Fitting a nanobody to a charged helical surface

How does a binder cover exposed hydrocarbon without stranding the charges around it? That is the problem at this site on a Bacillota bis(5'-nucleosyl)-tetraphosphatase (symmetrical), where helices and loops place leucines and alanines among glutamates and arginines. Our binder is a nanobody of 117 residues. All structures and outcomes here come from computation, with no experiment behind them.

Target sequence: MANYQEILAARLSEKRYLHSLGVAGTAARLASKNKVDPEQARLAGLLHDYARDLPPGELLTLAAGAGLITCELERRLPILLHGPVGALLIKQDLGIKDRAVLQAVARHTVGAVAMTALDKIIYLADVIEPERRFPGVEELRRLAAADLNAALLKAFETSILYLVGKGQPLHPVTIEARNYLLLSGQEETSA

Starting nanobody: DVQLVESGGGVVQPGGSLRLSCVASGYTVSDAVTGWYRQAPGKEREKVAHILTKSRINYADSAKGRFTISRDESKNTVYLQMNSLRPEDTAAYYCRAILFSTGEYYWGQGTLVTVSS

Modelled complex:
Amino acid sequence: MANYQEILAARLSEKRYLHSLGVAGTAARLASKNKVDPEQARLAGLLHDYARDLPPGELLTLAAGAGLITCELERRLPILLHGPVGALLIKQDLGIKDRAVLQAVARHTVGAVAMTALDKIIYLADVIEPERRFPGVEELRRLAAADLNAALLKAFETSILYLVGKGQPLHPVTIEARNYLLLSGQEETSA
Amino acid sequence: DVQLVESGGGVVQPGGSLRLSCVASGYTVSDAVTGWYRQAPGKEREKVAHILTKSRINYADSAKGRFTISRDESKNTVYLQMNSLRPEDTAAYYCRAILFSTGEYYWGQGTLVTVSS
Repeated sequence: MANYQEILAARLSEKRYLHSLGVAGTAARLASKNKVDPEQARLAGLLHDYARDLPPGELLTLAAGAGLITCELERRLPILLHGPVGALLIKQDLGIKDRAVLQAVARHTVGAVAMTALDKIIYLADVIEPERRFPGVEELRRLAAADLNAALLKAFETSILYLVGKGQPLHPVTIEARNYLLLSGQEETSA
Repeated sequence: DVQLVESGGGVVQPGGSLRLSCVASGYTVSDAVTGWYRQAPGKEREKVAHILTKSRINYADSAKGRFTISRDESKNTVYLQMNSLRPEDTAAYYCRAILFSTGEYYWGQGTLVTVSS
């Protein structure tokens, strides 16, 4: 923990640094409420945007060199790679070896099928941290305090509707992640 | 216990001034970023200003040139000086701190500012 805040303050814009602090604190609170190690969540939240401010060409070069590119959309929109590249770099630059932390960082940009509790916490904290301001964020914060899966489902749907409304492409994994969560909830209620 | 207490709100005529205070306890103000936020009736809460350090300060467009955020470490207090007040500045004003060491964040209870003739 000691110097990560200082490293990020030097690496990220002020806006991204404050966002990362907010995600760390929010993730720790969600972890406490969901029986996940709060310090593990704090670390993943703090570091999740480590690669966010890298130039697109650098994101592509690093991702290609490490075999991280999964589809053509990511080549067209390299910002979608900042989660996986971030996981690579925090391991290489900072010595982070906790696989759960690395996975949560990697998955935070688009989600995943069968996300762990930590994966869900980091994705959701990125959406609701205290610097976030969008219509409905307070409702999402209240839902997150009560029901992690319901809040995550709502967060995926909010993202999808926003992107569709803007005429922007959807990453296929986000759709798969939302469907997995939706269908798992239906299975619980019918079982 | 971390606590933030706002004061200094009140009723003022357009063009008037108020100074809001946010007194912190349970941490030192230099170890946190502190922001002022406001919420008008029926609207979303919005940032007005924040202070990271004495030289790293940010203002919302609506506050630039009229409001000044400052910090007095000897009193463990963050201020918002509000000048040239307008009716649209009418809101509940809240301070919020985010601790650099943990990312934990805390809100005050708010102080009401009303600008009307």

Numbering runs sequentially along each chain, without an antibody scheme. Each trial makes substitutions in the nanobody and is compared with the baseline, the best design up to that point.

Trial 1. In CDR3, F100 rests against the target's L21, and E104 forms a salt bridge with the target's R42. Is binding lost with F100L and E104M?

Prediction: Yes, binding declines, and no reliable pose emerges. Losing the ring or the charge could be responsible, but the pair cannot be separated.

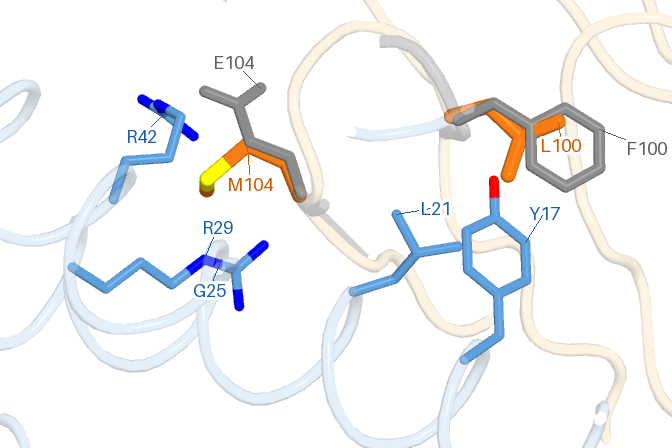
F100L and E104M, laid onto the earlier pose near target Y17, L21, G25, R29 and R42, with old side chains gray, new ones orange and target residues blue. Throughout, dashed lines are the polar contacts of just the one model drawn; the discussion ignores those that don't recur across predictions.

Trial 2. R56 in CDR2 pairs with the target's E14, while G103 in CDR3 grazes the target's L21 and G25. If we introduce R56S and G103N, what happens to binding?

Prediction: Binding decreases, and the nanobody's placement becomes uncertain. Serine cannot replace the salt bridge, and a polar asparagine may sit poorly beside leucine. Either could matter.

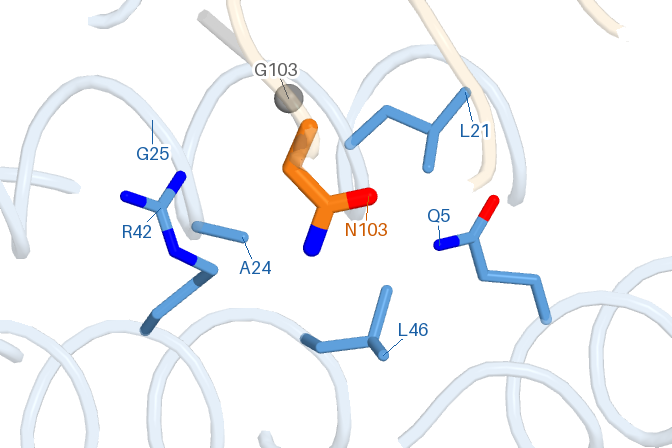
G103N beside target Q5, L21, A24, G25, R42 and L46.

Trial 3. I98 in CDR3 lightly touches the target's L21 and E131. Should we prioritize I98V when choosing binders to make?

Prediction: No, binding falls, with no dependable pose. Valine is a carbon shorter, so perhaps even this light contact needs the reach of isoleucine.

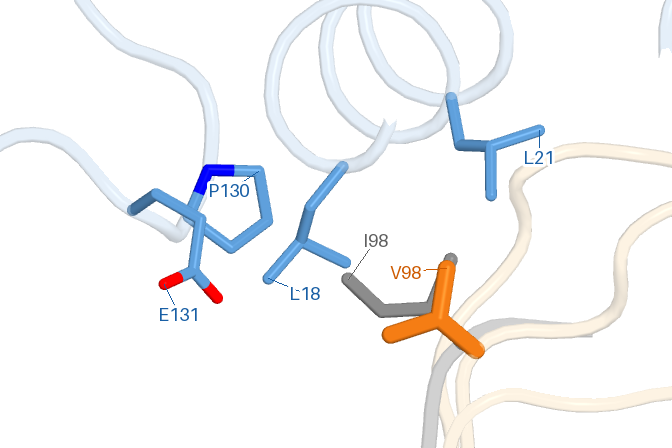
I98V beside target L18, L21, P130 and E131.

Trial 4. Stay with I98, at the edge of the target's L21 and E131. Does I98L cost us binding?

Prediction: Yes, binding declines, again without a trustworthy pose. Leucine keeps the size but moves the branch, while valine keeps the branch but loses size. Both may be needed, though such faint contacts explain little.

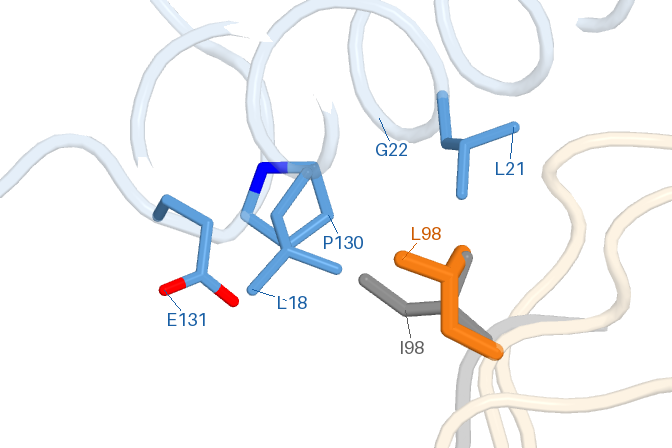
I98L beside target L18, L21, G22, P130 and E131.

Trial 5. Y105 in CDR3 lies against the target's R29 and P130, and its backbone hydrogen-bonds to R29. Suppose we introduce Y105L: how does binding respond?

Prediction: Binding decreases, and the model cannot settle on a pose. Leucine may lack the length or flat face to cover the target's proline.

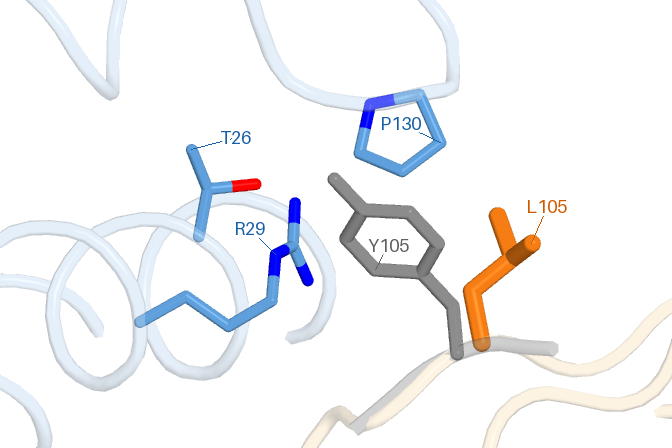
Y105L beside target T26, R29 and P130.

Trial 6. T53 in CDR2 has no lasting target contact, and Y105 still meets the target's R29 and P130. Do T53I and Y105R deserve priority?

Prediction: Yes, binding rises, and this becomes the baseline. I53 settles against the target's E6 and A9. R105 lies on the target's P130, hydrogen-bonds to its backbone and pairs with E131, despite the like charge of R133 nearby.

The pose also shifts. The nanobody's K47 trades its salt bridge from target E131 to E14, its R56 leaves E14 for the backbone of A9, and its T102 loses a backbone hydrogen bond to R42. With so much moving, neither substitution earns sole credit.

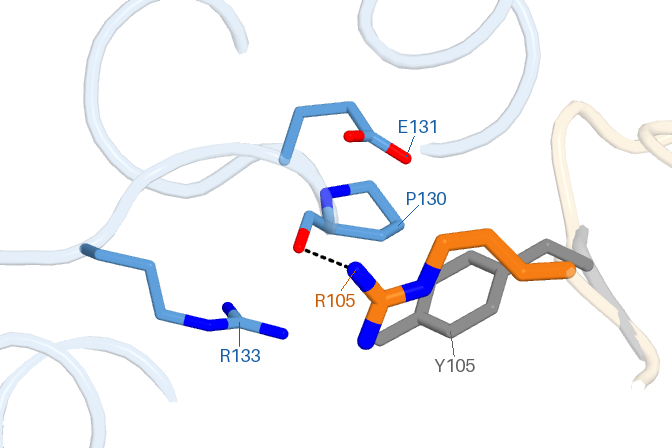
Y105R beside target P130, E131 and R133, with the old binder laid onto the new pose.

Trial 7. I53 now contacts the target's E6 and A9, and F100 its Q5 and L21. Is binding lost with I53P and F100I?

Prediction: Yes, binding declines sharply, and no convincing pose remains. Proline may distort CDR2, or CDR3 may miss its aromatic ring.

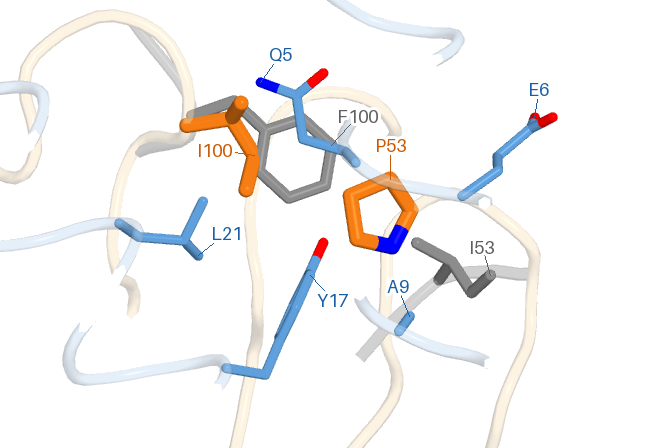
I53P and F100I, laid onto the earlier pose near target Q5, E6, A9, Y17 and L21.

Trial 8. N58 in CDR2 sits against the target's E14. What happens to binding if we introduce N58V?

Prediction: Binding increases, and we carry V58 forward. It keeps the E14 contact, while the nanobody's H50 stops packing against E14 and its I98 leaves target L18. Valine may suit the glutamate's hydrocarbon stem or steady its own strand, but the contacts do not explain the gain.

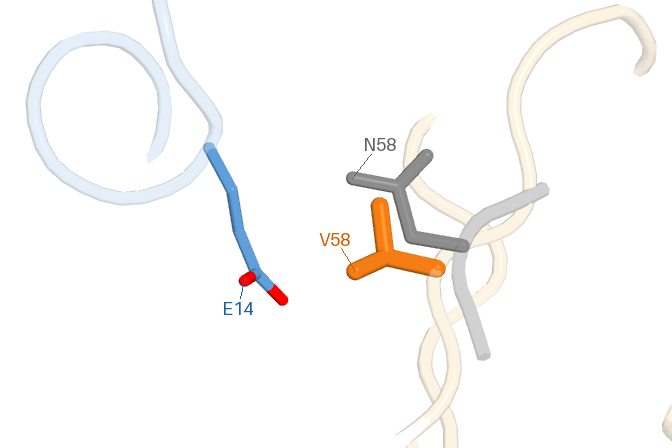
N58V beside target E14.

Trial 9. R56 hydrogen-bonds to the backbone of the target's A9 and L12. Should we prioritize R56L?

Prediction: No, binding falls. L56 touches A9, but its side chain cannot make hydrogen bonds. The nanobody's I53 also loses A9, and a new salt bridge from its K54 to target E6 does not compensate. A long hydrogen-bond donor seems valuable here, which would fit the earlier trial containing serine.

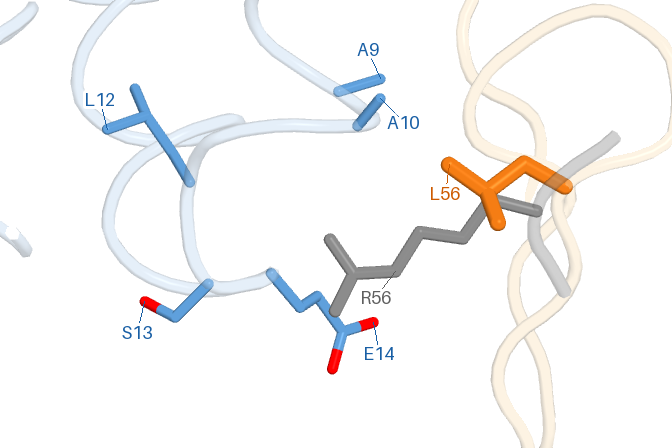
R56L beside target A9, A10, L12, S13 and E14.

Trial 10. G103, with no side chain, only brushes the target's L21. Do we lose binding with G103Y?

Prediction: No, we gain a great deal, and this is the new baseline. Y103 contacts the target's Q5, L21, A24, R42 and L46, and hydrogen-bonds to Q5. The ring probably fills a largely nonpolar hollow that glycine leaves empty and asparagine would fill poorly. Elsewhere, the nanobody's K54 pairs with target E6, its I53 slips off A9, and its F100 gives up L21.

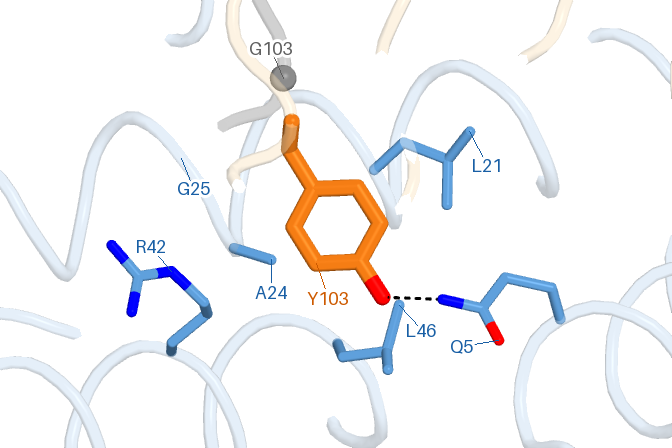
G103Y beside target Q5, L21, A24, G25, R42 and L46.

Trial 11. V33 in CDR1 skims the target's Y17, L18 and L21, and V58 contacts the target's E14. Suppose we introduce V33Q and V58P: what becomes of binding?

Prediction: Binding decreases greatly, leaving no credible pose. Glutamine brings a polar group to a greasy patch, and proline removes a backbone hydrogen-bond donor. Either might be costly.

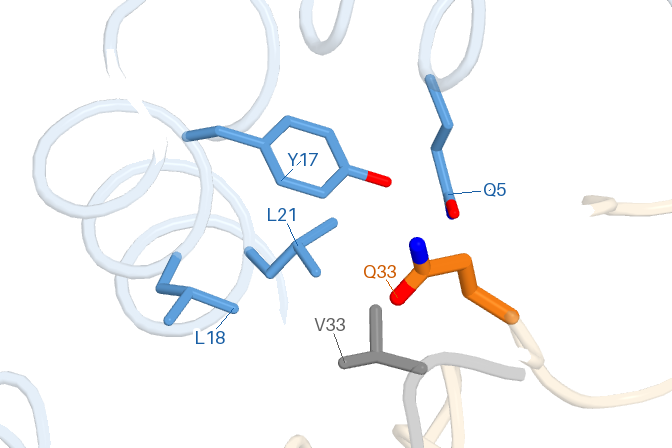
V33Q beside target Q5, Y17, L18 and L21.

Trial 12. F100 now leans on the target's Q5, and E104 just reaches the target's R29. Should F100H with E104G be high on our list?

Prediction: No, binding falls steeply, and the pose is unresolved. Histidine is more polar than phenylalanine, and glycine may loosen CDR3. Every trial replacing F100 so far does worse, but each also changes another residue.

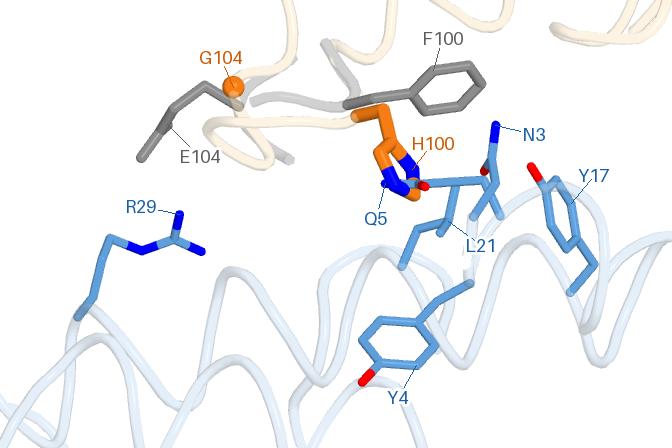
F100H and E104G, laid onto the earlier pose near target N3, Y4, Q5, Y17, L21 and R29.

Trial 13. A32 in CDR1 makes no steady contact with the target. Is binding lost with A32G?

Prediction: Yes, binding declines. G32 makes no steady contact either, so the interface offers no explanation. Extra flexibility in CDR1 is one possibility.

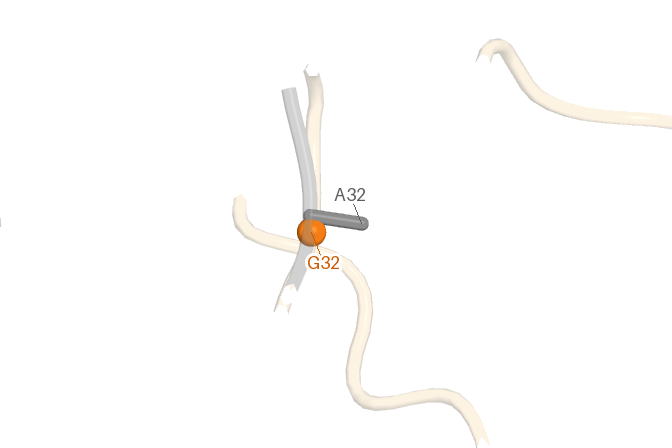
A32G, with no target residue close enough to draw.

Trial 14. K54 in CDR2 forms a salt bridge with the target's E6, and R105 now simply rests on the target's P130. If we introduce K54P and R105F, what happens to binding?

Prediction: Binding increases, and both substitutions join the baseline. P54 has no lasting target contact, but its neighbor I53 regains target A9. F105 spreads across the target's G22, P130 and E131. Like tyrosine and arginine, and unlike leucine, it offers an extended side chain with a flat end, which may suit this surface. P54 could also help by stiffening its loop, so the credit stays unassigned.

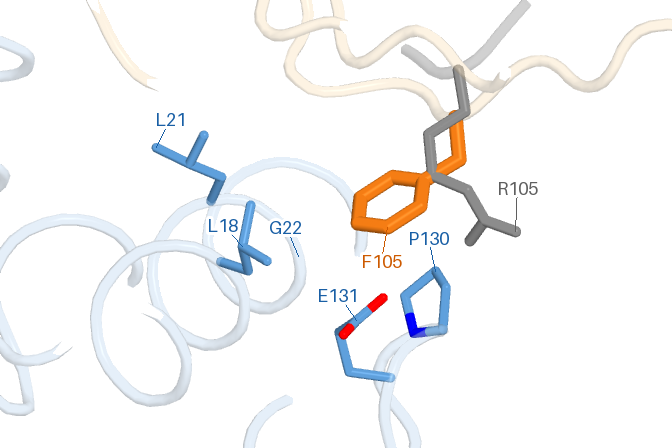
R105F beside target L18, L21, G22, P130 and E131.

Trial 15. V33 lies at the fringe of the target's Y17, L18 and L21, and H50 in CDR2 hydrogen-bonds to the target's E14. Should we prioritize V33P and H50F?

Prediction: No, binding falls by a wide margin, and the nanobody cannot be placed reliably. Phenylalanine cannot supply the hydrogen bond, and proline may disturb the backbone. We cannot tell which matters more.

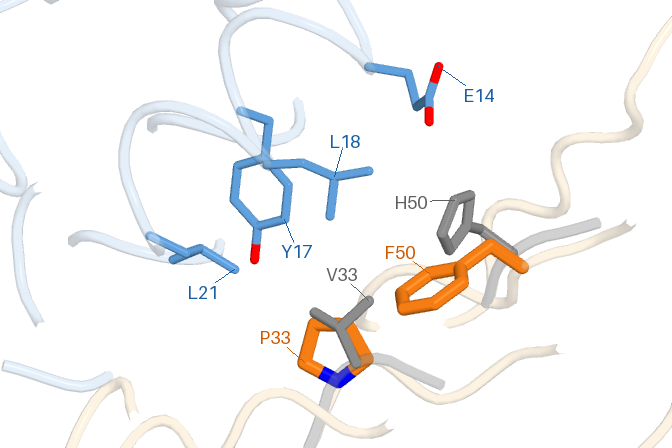
V33P and H50F beside target E14, Y17, L18 and L21.

The best design is therefore that of trial 14, carrying T53I, K54P, N58V, G103Y and Y105F relative to the start. It is predicted to bind far better than the starting nanobody, with a confidently modelled interface.

Final nanobody: DVQLVESGGGVVQPGGSLRLSCVASGYTVSDAVTGWYRQAPGKEREKVAHILIPSRIVYADSAKGRFTISRDESKNTVYLQMNSLRPEDTAAYYCRAILFSTYEFYWGQGTLVTVSS

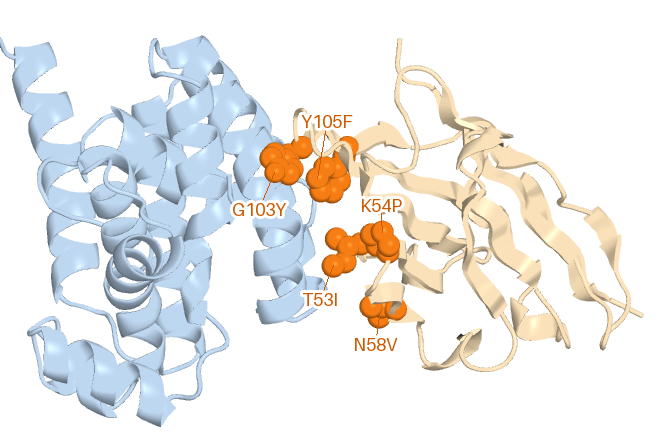
The whole final complex, with the target pale blue, the binder pale orange and side chains that differ from the start as orange spheres.

So what does this target want? Most clearly, the predictions favor tyrosine at binder position 103, covering target L21, A24, R42 and L46 and hydrogen-bonding to Q5. Around it they favor isoleucine at 98 against target L21 and, less certainly, phenylalanine at 100 against Q5 and at 105 over P130. On the CDR2 side, the binder's L52 covers target Y17 and L18, its I53 meets A9, and valine is preferred to asparagine at 58.

Polar partners complete the modelled interface. The binder's K47 and H50 engage target E14, and its R56 bonds to the backbone of A9 and L12. Its R96, E104 and E44 pair with target E131, R29 and R133, respectively.

The predictions argue against valine or leucine at binder position 98, leucine at 56 or 105, and glycine at 32. Prolines at 33, 53 and 58 appear only in pairs that fare far worse, so they warrant caution, although proline at 54 belongs to the best design.